The target is the DUF1667 domain-containing protein from Dictyoglomus.

Target sequence: MKKNLTCIVCPLGCHLEIEVIHGEIIVKGNKCERGKSYAEEEIKSPKRVLTTTVKIKNGKYNVVPVKTTGPIPKDYLFELLKKLADIEIEAPVPQGFKVLEKVYQEVDVVTTRSMEKREITKNIKDIKNKASNPT

Starting minibinder sequence: GDDEIDEDMIELQMEFVEDIKNLNENGEMEFVYRAMKNLRDVTEEYAGKRVRRPVLKIIDKYMAMGDLSSDEVDKMVSELRILLRKLLAMR

Predicted complex (target, then binder):
């Protein structure tokens, strides 16, 4: 297997050529060990579509399902999950709402369903007290 | 009223279950536990009576086991799928 990529580790932008021979990764064109490691990581990083949830404020529910719009390297999943765990969006949102953009190349994170704004009647305990406080 | 099974709630719970399966397949156990807790909390806070108790019973059984293997998470996912499909059919 052969692949070409541009090293992004430093401003030099080395042109890397990668071969996989008998399960061994051979990197050419790197000027430093970081460039070699970068190339090896790109080959060893299988890609997955990620599905998870993010917090949503004032929604019918307090979380909304999200997915990546395409596969991302498996090695990116942990950092993306950490970012998403710290995100809170505001209801309402449509299906396909972009929670994060360009998390990997042109891949975004989008909602997989709409989430409507919470209705006041879902606070039943507050409504039940209205007779003791009519105005 | 309280005895109704809300299809939207069941569909949301099924999406959580698929999230748990996806995270388990990716080996992200910290986030598996987080997703399990999120499903539990959403179910406890928002689900009607006919849905809440049976779903929490399954989740709490597996959470009480301590450190879960990938196979144990998959077993929980299967149990939840079966239950949620049954609840949806009963509505």
């Amino acid at each position: 297997m052969k692949k070409n990529l541009t090293c992004i580790v430093c401003p030099l932008g080395c042109h890397l050529e990668i071969e996989v021979i008998h399960g061994e990764i051979i990197v050419k064109g790197n000027k430093c060990e970081r460039g070699k490691s970068y190339a090896e990581e790109e080959i060893k990083s299988p890609k997955r579509v990620l599905t998870t949830t993010v917090k949503i404020k004032n929604g019918k529910y307090n979380v909304v399902p999200v997915k990546t719009t395409g596969p991302i390297p498996k090695d990116y999943l942990f950092e993306l999950l950490k970012k998403l765990a710290d995100i809170e969006i505001e209801a309402p949102v449509p299906q396909g709402f972009k929670v994060l953009e360009k998390v990997y190349q042109e891949v975004d994170v989008v909602t997989t369903r709409s989430m409507e704004k919470r209705e006041i009647t879902k606070n039943i305990k507050d409504i039940k007290n209205k007779a003791s406080n009519p105005t | 009223g309280d005895d109704e099974i809300d299809e939207d709630m069941i569909e949301l719970q099924m999406e959580f279950v698929e999230d748990i399966k996806n995270l388990n397949e990716n080996g992200e156990m910290e986030f598996v536990y987080r997703a399990m807790k999120n499903l539990r909390d959403v179910t406890e806070e928002y689900a009607g009576k006919r849905v809440r108790r049976p779903v929490l019973k399954i989740i709490d059984k597996y959470m009480a086991m301590g450190d879960l293997s990938s196979d144990e998470v998959d077993k929980m996912v299967s149990e939840l799928r079966i239950l949620l499909r049954k609840l949806l059919a009963m509505r």

All the structures and binding outcomes described here are computed predictions, and none has been measured.

The first variant changes binder Ala35, on helix 2, to Glu. The starting design cannot be placed reliably on the target, so the alanine has no contacts to describe. The mutation is predicted to be very helpful. Glu35 rests against target Thr52 and hydrogen bonds to Thr52 and Thr53, including the backbone of Thr53. A carboxylate is a good acceptor for threonine hydroxyls, and it probably anchors the helix to this strand. This variant becomes the parent sequence, the one on which further mutations are made and judged.

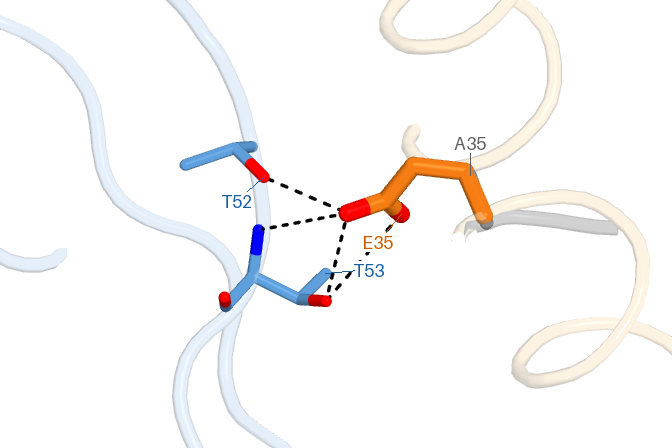
Binder Ala35 to Glu beside target Thr52 and Thr53, with the old side chain gray, the new one orange and target residues blue. In every panel, a dashed line is a polar contact in that particular model; the discussion ignores those that don't recur across predictions.

Binder Glu35 to Asn puts a shorter, neutral side chain in place of the acid bonded to target Thr52 and Thr53. This is predicted to be strongly harmful. Asn35 keeps the hydrogen bonds but no longer lies against Thr52. Elsewhere, among other shifts, binder Arg34 comes close to the like charge of target Lys55. Since the bonding partners are unchanged, glutamate's reach or charge may be what matters.

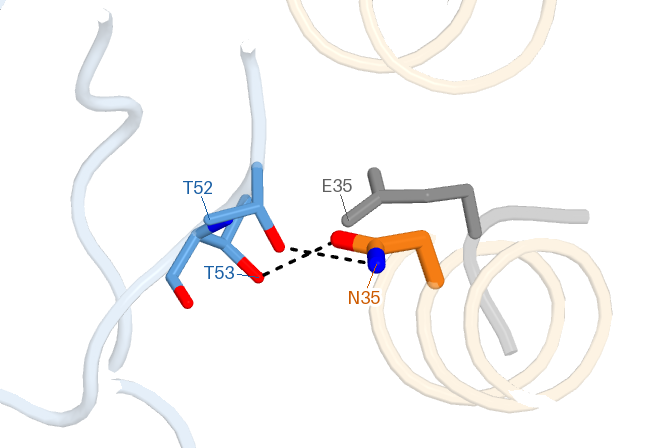
Binder Glu35 to Asn, with target Thr52 and Thr53.

On helix 1, binder Met9 to Tyr replaces a flexible side chain that leans on target Tyr61. The prediction is that this is very harmful. Tyr9 still touches Tyr61, but binder Asp8 loses its packing there, and binder Asn26 and Val42 lose contacts with target Arg48 and Val63, respectively. The rigid ring may fit only by shifting the binder.

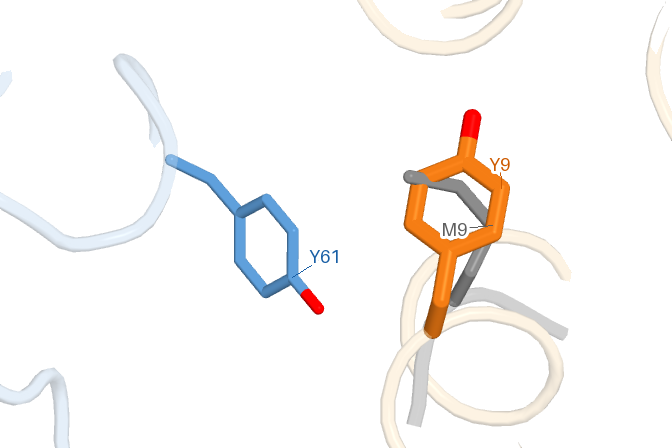
Binder Met9 to Tyr, next to target Tyr61.

Binder Asp19 to Ala removes a helix 1 carboxylate that hydrogen bonds to target Thr51 and sits against Thr51 and Thr52. The change is predicted to be helpful. Ala19 keeps only the packing with Thr51, and a few contacts around target Tyr61, Asn62 and Val63 disappear, so the contacts alone do not explain the gain. Perhaps stripping water from the aspartate costs more than its hydrogen bond repays. Ala19 joins Glu35 in the parent sequence.

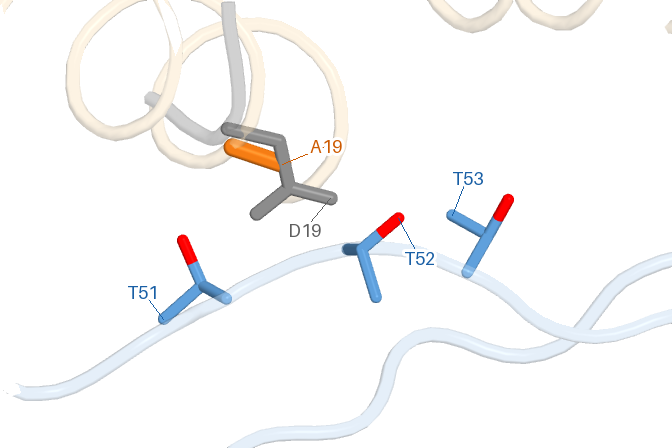
Binder Asp19 to Ala, with target Thr51, Thr52 and Thr53.

Binder Glu35 to Gln keeps the length of the side chain bonded to target Thr52 and Thr53 while removing its charge. It is predicted to be harmful. Gln35 still bonds to both threonines and packs against Thr53, but lets go of the Thr53 backbone. Length alone seems insufficient, which points to the carboxylate itself.

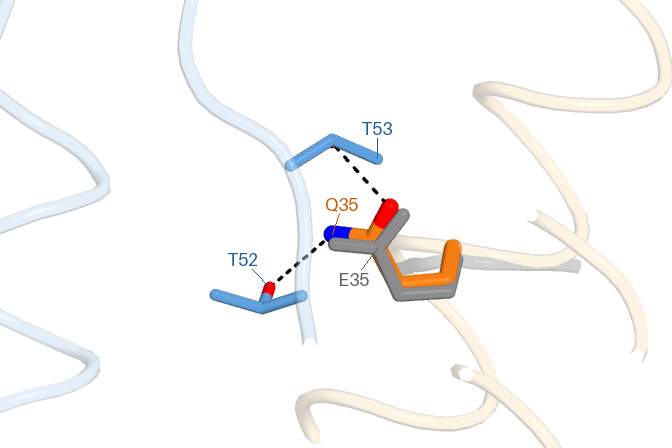
Binder Glu35 to Gln, with target Thr52 and Thr53.

Binder Glu15 lies against target Pro65, hydrogen bonds to Thr112 and forms a salt bridge with Arg113. Mutating Glu15 to Leu is predicted to be severely harmful. The leucine packs against Pro65 and Arg113 but can make neither polar interaction, and binder Asp8 and Leu12 each give up a contact with Arg113. Hydrophobic contact appears to be a poor substitute for polar pairing with this target loop.

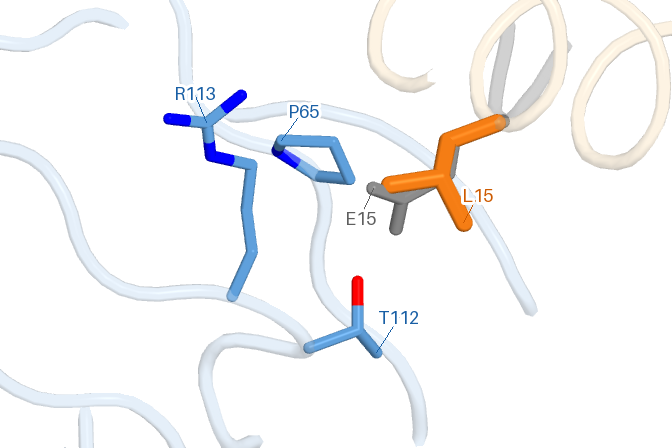
Binder Glu15 to Leu, among target Pro65, Thr112 and Arg113.

The next variant combines binder Met9 to Val with Leu12 to Glu. Both original residues touch target Tyr61, and Leu12 also meets Pro65 and Arg113. Together the mutations are predicted to be very harmful. Both new residues still reach Tyr61, but Glu12 leaves Pro65. It forms a salt bridge with Arg113, as does binder Glu11, while binder Glu15 loses its own. The acids may be competing for the arginine, although the valine's share in the result cannot be separated.

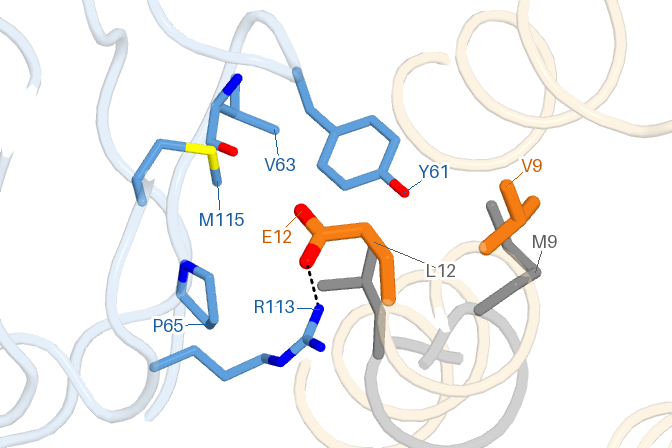
Binder Leu12 to Glu and Met9 to Val, with target Tyr61, Val63, Pro65, Arg113 and Met115.

Binder Phe31 to Met alters a helix 2 residue that nestles against Phe78, Leu81 and Lys82 on a target helix. The predicted effect is strongly harmful. Met31 reaches only Leu81, suggesting that a thin, flexible chain cannot cover this patch as a broad aromatic ring does.

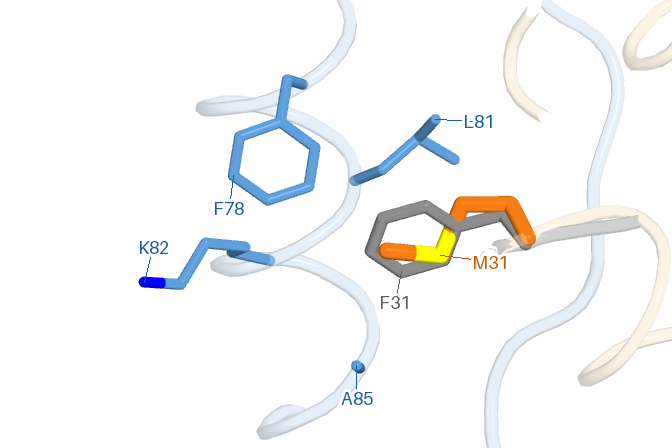
Binder Phe31 to Met, facing target Phe78, Leu81, Lys82 and Ala85.

One turn along, binder Arg34 touches target Ala85. Changing Arg34 to Ile is predicted to be harmful. The isoleucine finds no lasting contact with the target, and binder Glu35 loses its bond to the backbone of target Thr53. Arginine's length may let it reach Ala85 and help keep its neighbour seated.

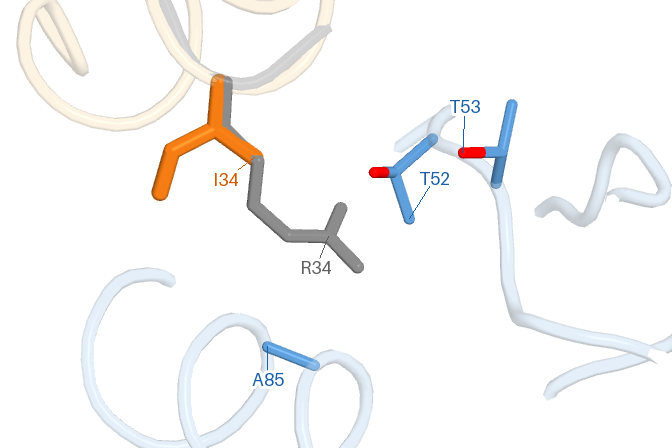
Binder Arg34 to Ile, with target Thr52, Thr53 and Ala85.

Binder Glu35 to Thr places a short, branched side chain where glutamate bonds to target Thr52 and Thr53. This mutation is predicted to be very harmful. Thr35 makes no stable contact, and a new hydrogen bond from binder Asn38 to target Thr53 does not make up for it. Threonine is presumably too short to span the gap to the strand.

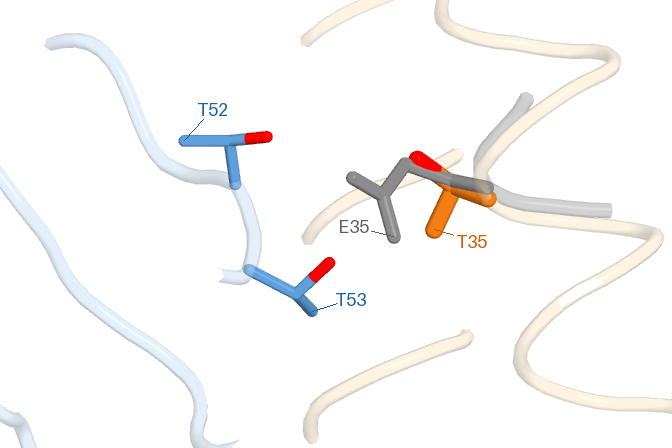
Binder Glu35 to Thr, with target Thr52 and Thr53.

Binder Met9 to Leu again changes the residue leaning on target Tyr61. It is predicted to be harmless, with no clear gain either. Leu9 keeps the packing and adds a backbone hydrogen bond to Tyr61, while binder Asn38 and Tyr46 pick up bonds to target Thr53 and the Asn62 backbone, respectively. An aliphatic side chain of about methionine's size seems to serve equally well here. The parent sequence keeps Met9.

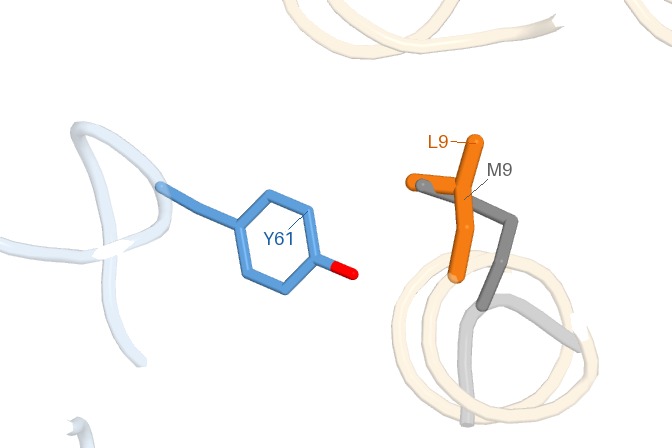
Binder Met9 to Leu, next to target Tyr61.

Binder Glu15 to Gln and Phe31 to Val alter both helices at once. Glu15 engages target Pro65, Thr112 and Arg113, and Phe31 covers target Phe78, Leu81 and Lys82. The combination is predicted to be strongly harmful. Gln15 retains Pro65 and Thr112 but has no salt bridge, and binder Asp8 and Leu12 each shed a contact with Arg113. Val31 meets only Leu81. Both losses resemble those of earlier single mutations at these positions, so either could contribute.

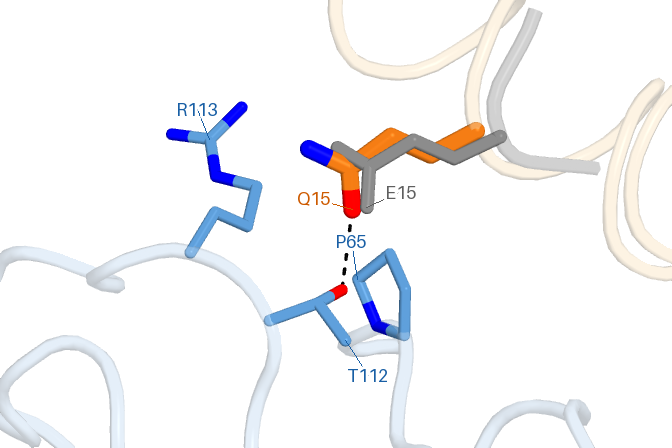
Binder Glu15 to Gln, with target Pro65, Thr112 and Arg113.

Binder Lys21 to Glu reverses the charge of a helix 1 residue that has no persistent contact with the target. The swap is predicted to be harmless, leaving the design about level with the parent sequence. Glu21 also stays clear of the target, which probably explains the tolerance, though binder Ala19 now touches target Thr52. The mutation is not carried forward.

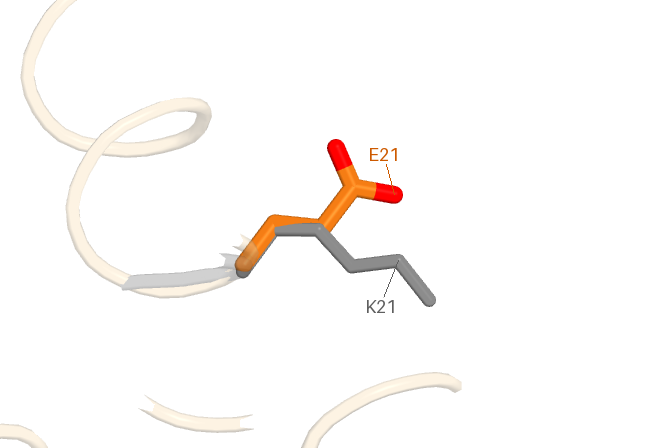
Binder Lys21 to Glu, with no target residue near enough to draw.

Binder Asp8 to Leu comes together with Glu45 to Tyr. Asp8 forms salt bridges with target Lys60 and Arg113, a hydrogen bond to Tyr61 and a backbone hydrogen bond to Arg113, whereas Glu45 only grazes target Asn62. The pair is predicted to be severely harmful. Tyr45 gains contacts with target Tyr61 and Val63, but Leu8 holds on to nothing, and binder Glu15 loses its salt bridge too. The broken charge network is a plausible cause, although neither mutation is tested alone.

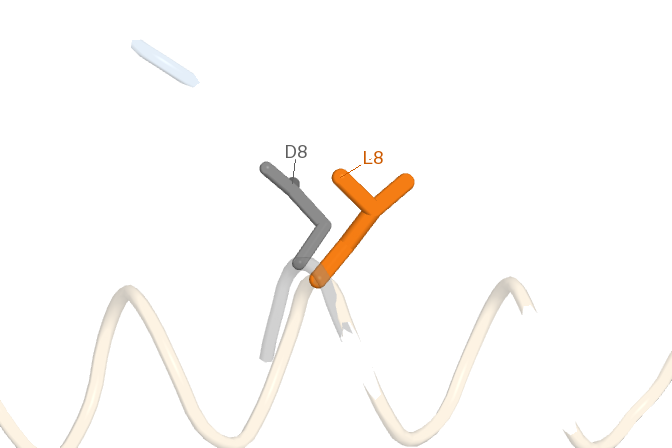
Binder Asp8 to Leu, with the old binder overlaid on the new pose and no target residue near enough to draw.

Binder Glu15 to Asp is paired with Arg34 to Glu. The first shortens the acid that meets target Pro65, Thr112 and Arg113, and the second reverses the charge of the residue touching target Ala85. These mutations are predicted to be very harmful. Asp15 keeps only Pro65, and Glu34 has no regular partner on the target. A negative charge at position 15 apparently needs glutamate's length to reach the loop, but the cost cannot be divided between the two changes.

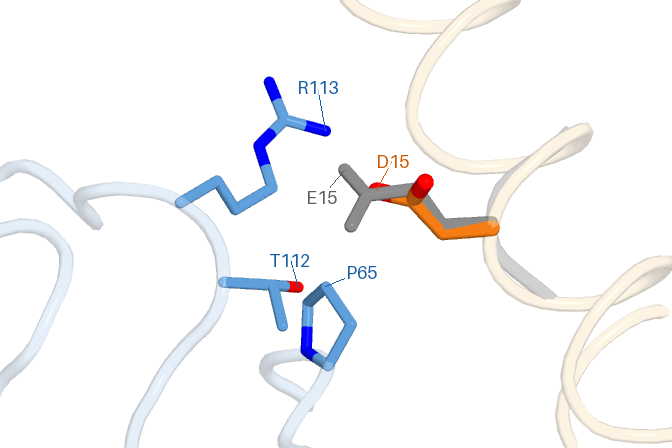
Binder Glu15 to Asp, with target Pro65, Thr112 and Arg113.

Binder Arg34 to Leu puts a hydrophobic side chain in place of the arginine resting on target Ala85. The predicted effect is strongly harmful. As with isoleucine, the new residue fails to engage the target and binder Glu35 loses its bond to the target Thr53 backbone. This again suggests that reach matters, though the contacts do not explain why leucine fares worse than isoleucine.

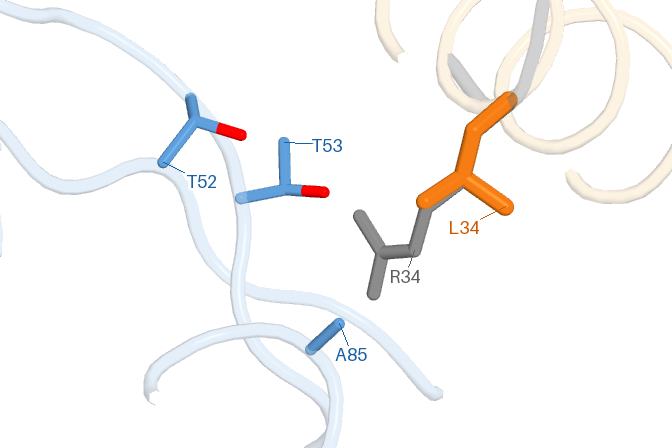
Binder Arg34 to Leu, with target Thr52, Thr53 and Ala85.

Binder Ala19 to Ile is combined with Tyr46 to Lys, on helix 2. Ala19 touches target Thr51, and Tyr46 lies against target Tyr61 and Asn62. The pair is predicted to be helpful. Ile19 spreads across target Thr51, Thr52 and Pro65, while Lys46 keeps only Tyr61. Binder Arg34 and Asn38 gain hydrogen bonds to target Thr53, the former through the threonine's backbone, and binder Val42 now meets Tyr61. Isoleucine may fill space that alanine leaves open without burying a charge as aspartate would, but neither mutation can be credited alone. Both enter the parent sequence.

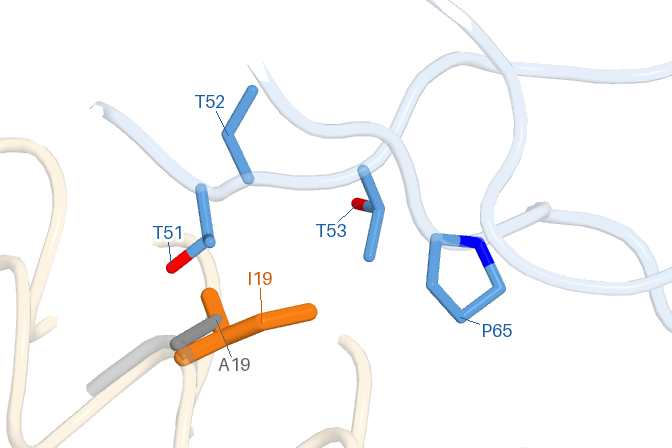
Binder Ala19 to Ile, with target Thr51, Thr52, Thr53 and Pro65.

Binder Leu23 to Ala trims a helix 1 side chain that sits against target Leu81. This is predicted to be harmful. Ala23 has no sustained contact with the target, and binder Glu35 loses its bond to the backbone of target Thr53. The two leucines probably form a useful part of the hydrophobic patch that binder Phe31 also covers.

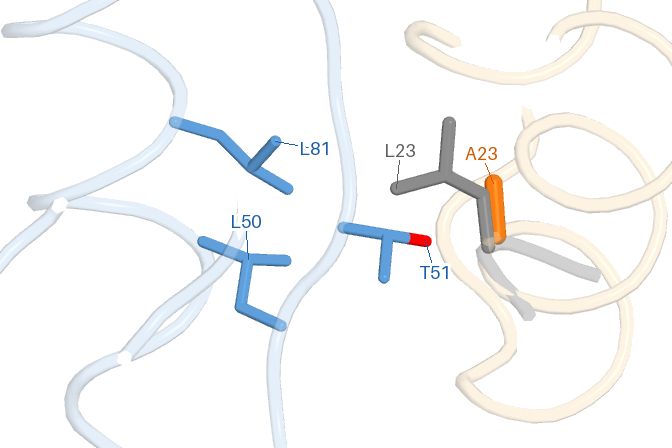
Binder Leu23 to Ala, with target Leu50, Thr51 and Leu81.

Binder Asp8 to Glu and Glu15 to Arg change both acids that pair with target Arg113. Asp8 also engages target Lys60 and Tyr61, and Glu15 meets target Pro65 and Thr112. Together they are predicted to be severely harmful. Glu8 keeps only the Lys60 salt bridge and Arg15 only the Pro65 packing, while binder Leu12 also parts from Arg113. Repulsion between the two arginines is plausible, although the longer acid at position 8 may contribute as well.

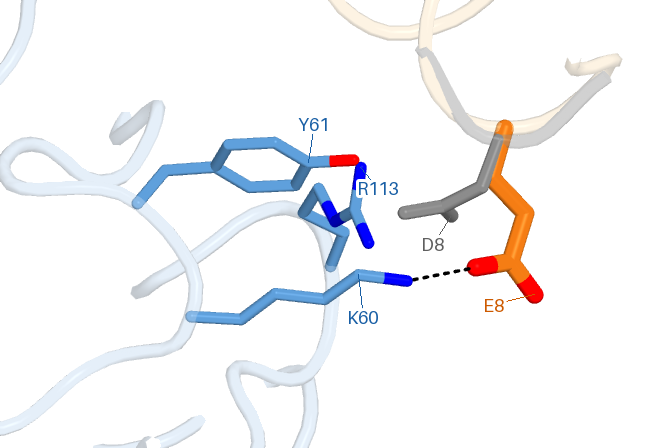
Binder Asp8 to Glu, with target Lys60, Tyr61 and Arg113.

The best design overall carries Asp19 to Ile, Ala35 to Glu and Tyr46 to Lys. It is predicted to bind far better than the starting design, and its interface is modelled with confidence.

Final minibinder sequence: GDDEIDEDMIELQMEFVEIIKNLNENGEMEFVYREMKNLRDVTEEKAGKRVRRPVLKIIDKYMAMGDLSSDEVDKMVSELRILLRKLLAMR

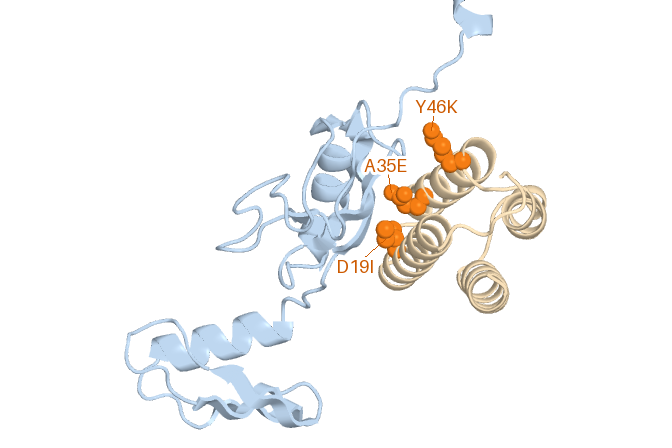
The whole final complex, with the target pale blue, the binder pale orange and the side chains that differ from the start as orange spheres.

The predictions favor a binder with precisely placed acids. Glutamate at binder position 35 bonds to target Thr52 and Thr53, and alanine, asparagine, glutamine and threonine all fall short of it. Glutamate at position 15 reaches target Thr112 and Arg113. Aspartate at position 8 bridges target Lys60 and Arg113, though the evidence for it comes only from double mutations.

Around these acids, the predictions favor well-sized hydrophobic side chains. Binder Phe31 and Leu23 cover the target helix around Leu81, and methionine or leucine at position 9 rests on target Tyr61. Binder Leu12 and Ile19, each tested only alongside another mutation, meet target Pro65. Position 34 prefers the long arginine that reaches target Ala85, while position 21, off the interface, tolerates a charge reversal. The things to avoid are neutralizing or shortening the key glutamates, shrinking the side chains at positions 23, 31 and 34, and placing tyrosine at position 9 or aspartate at position 19.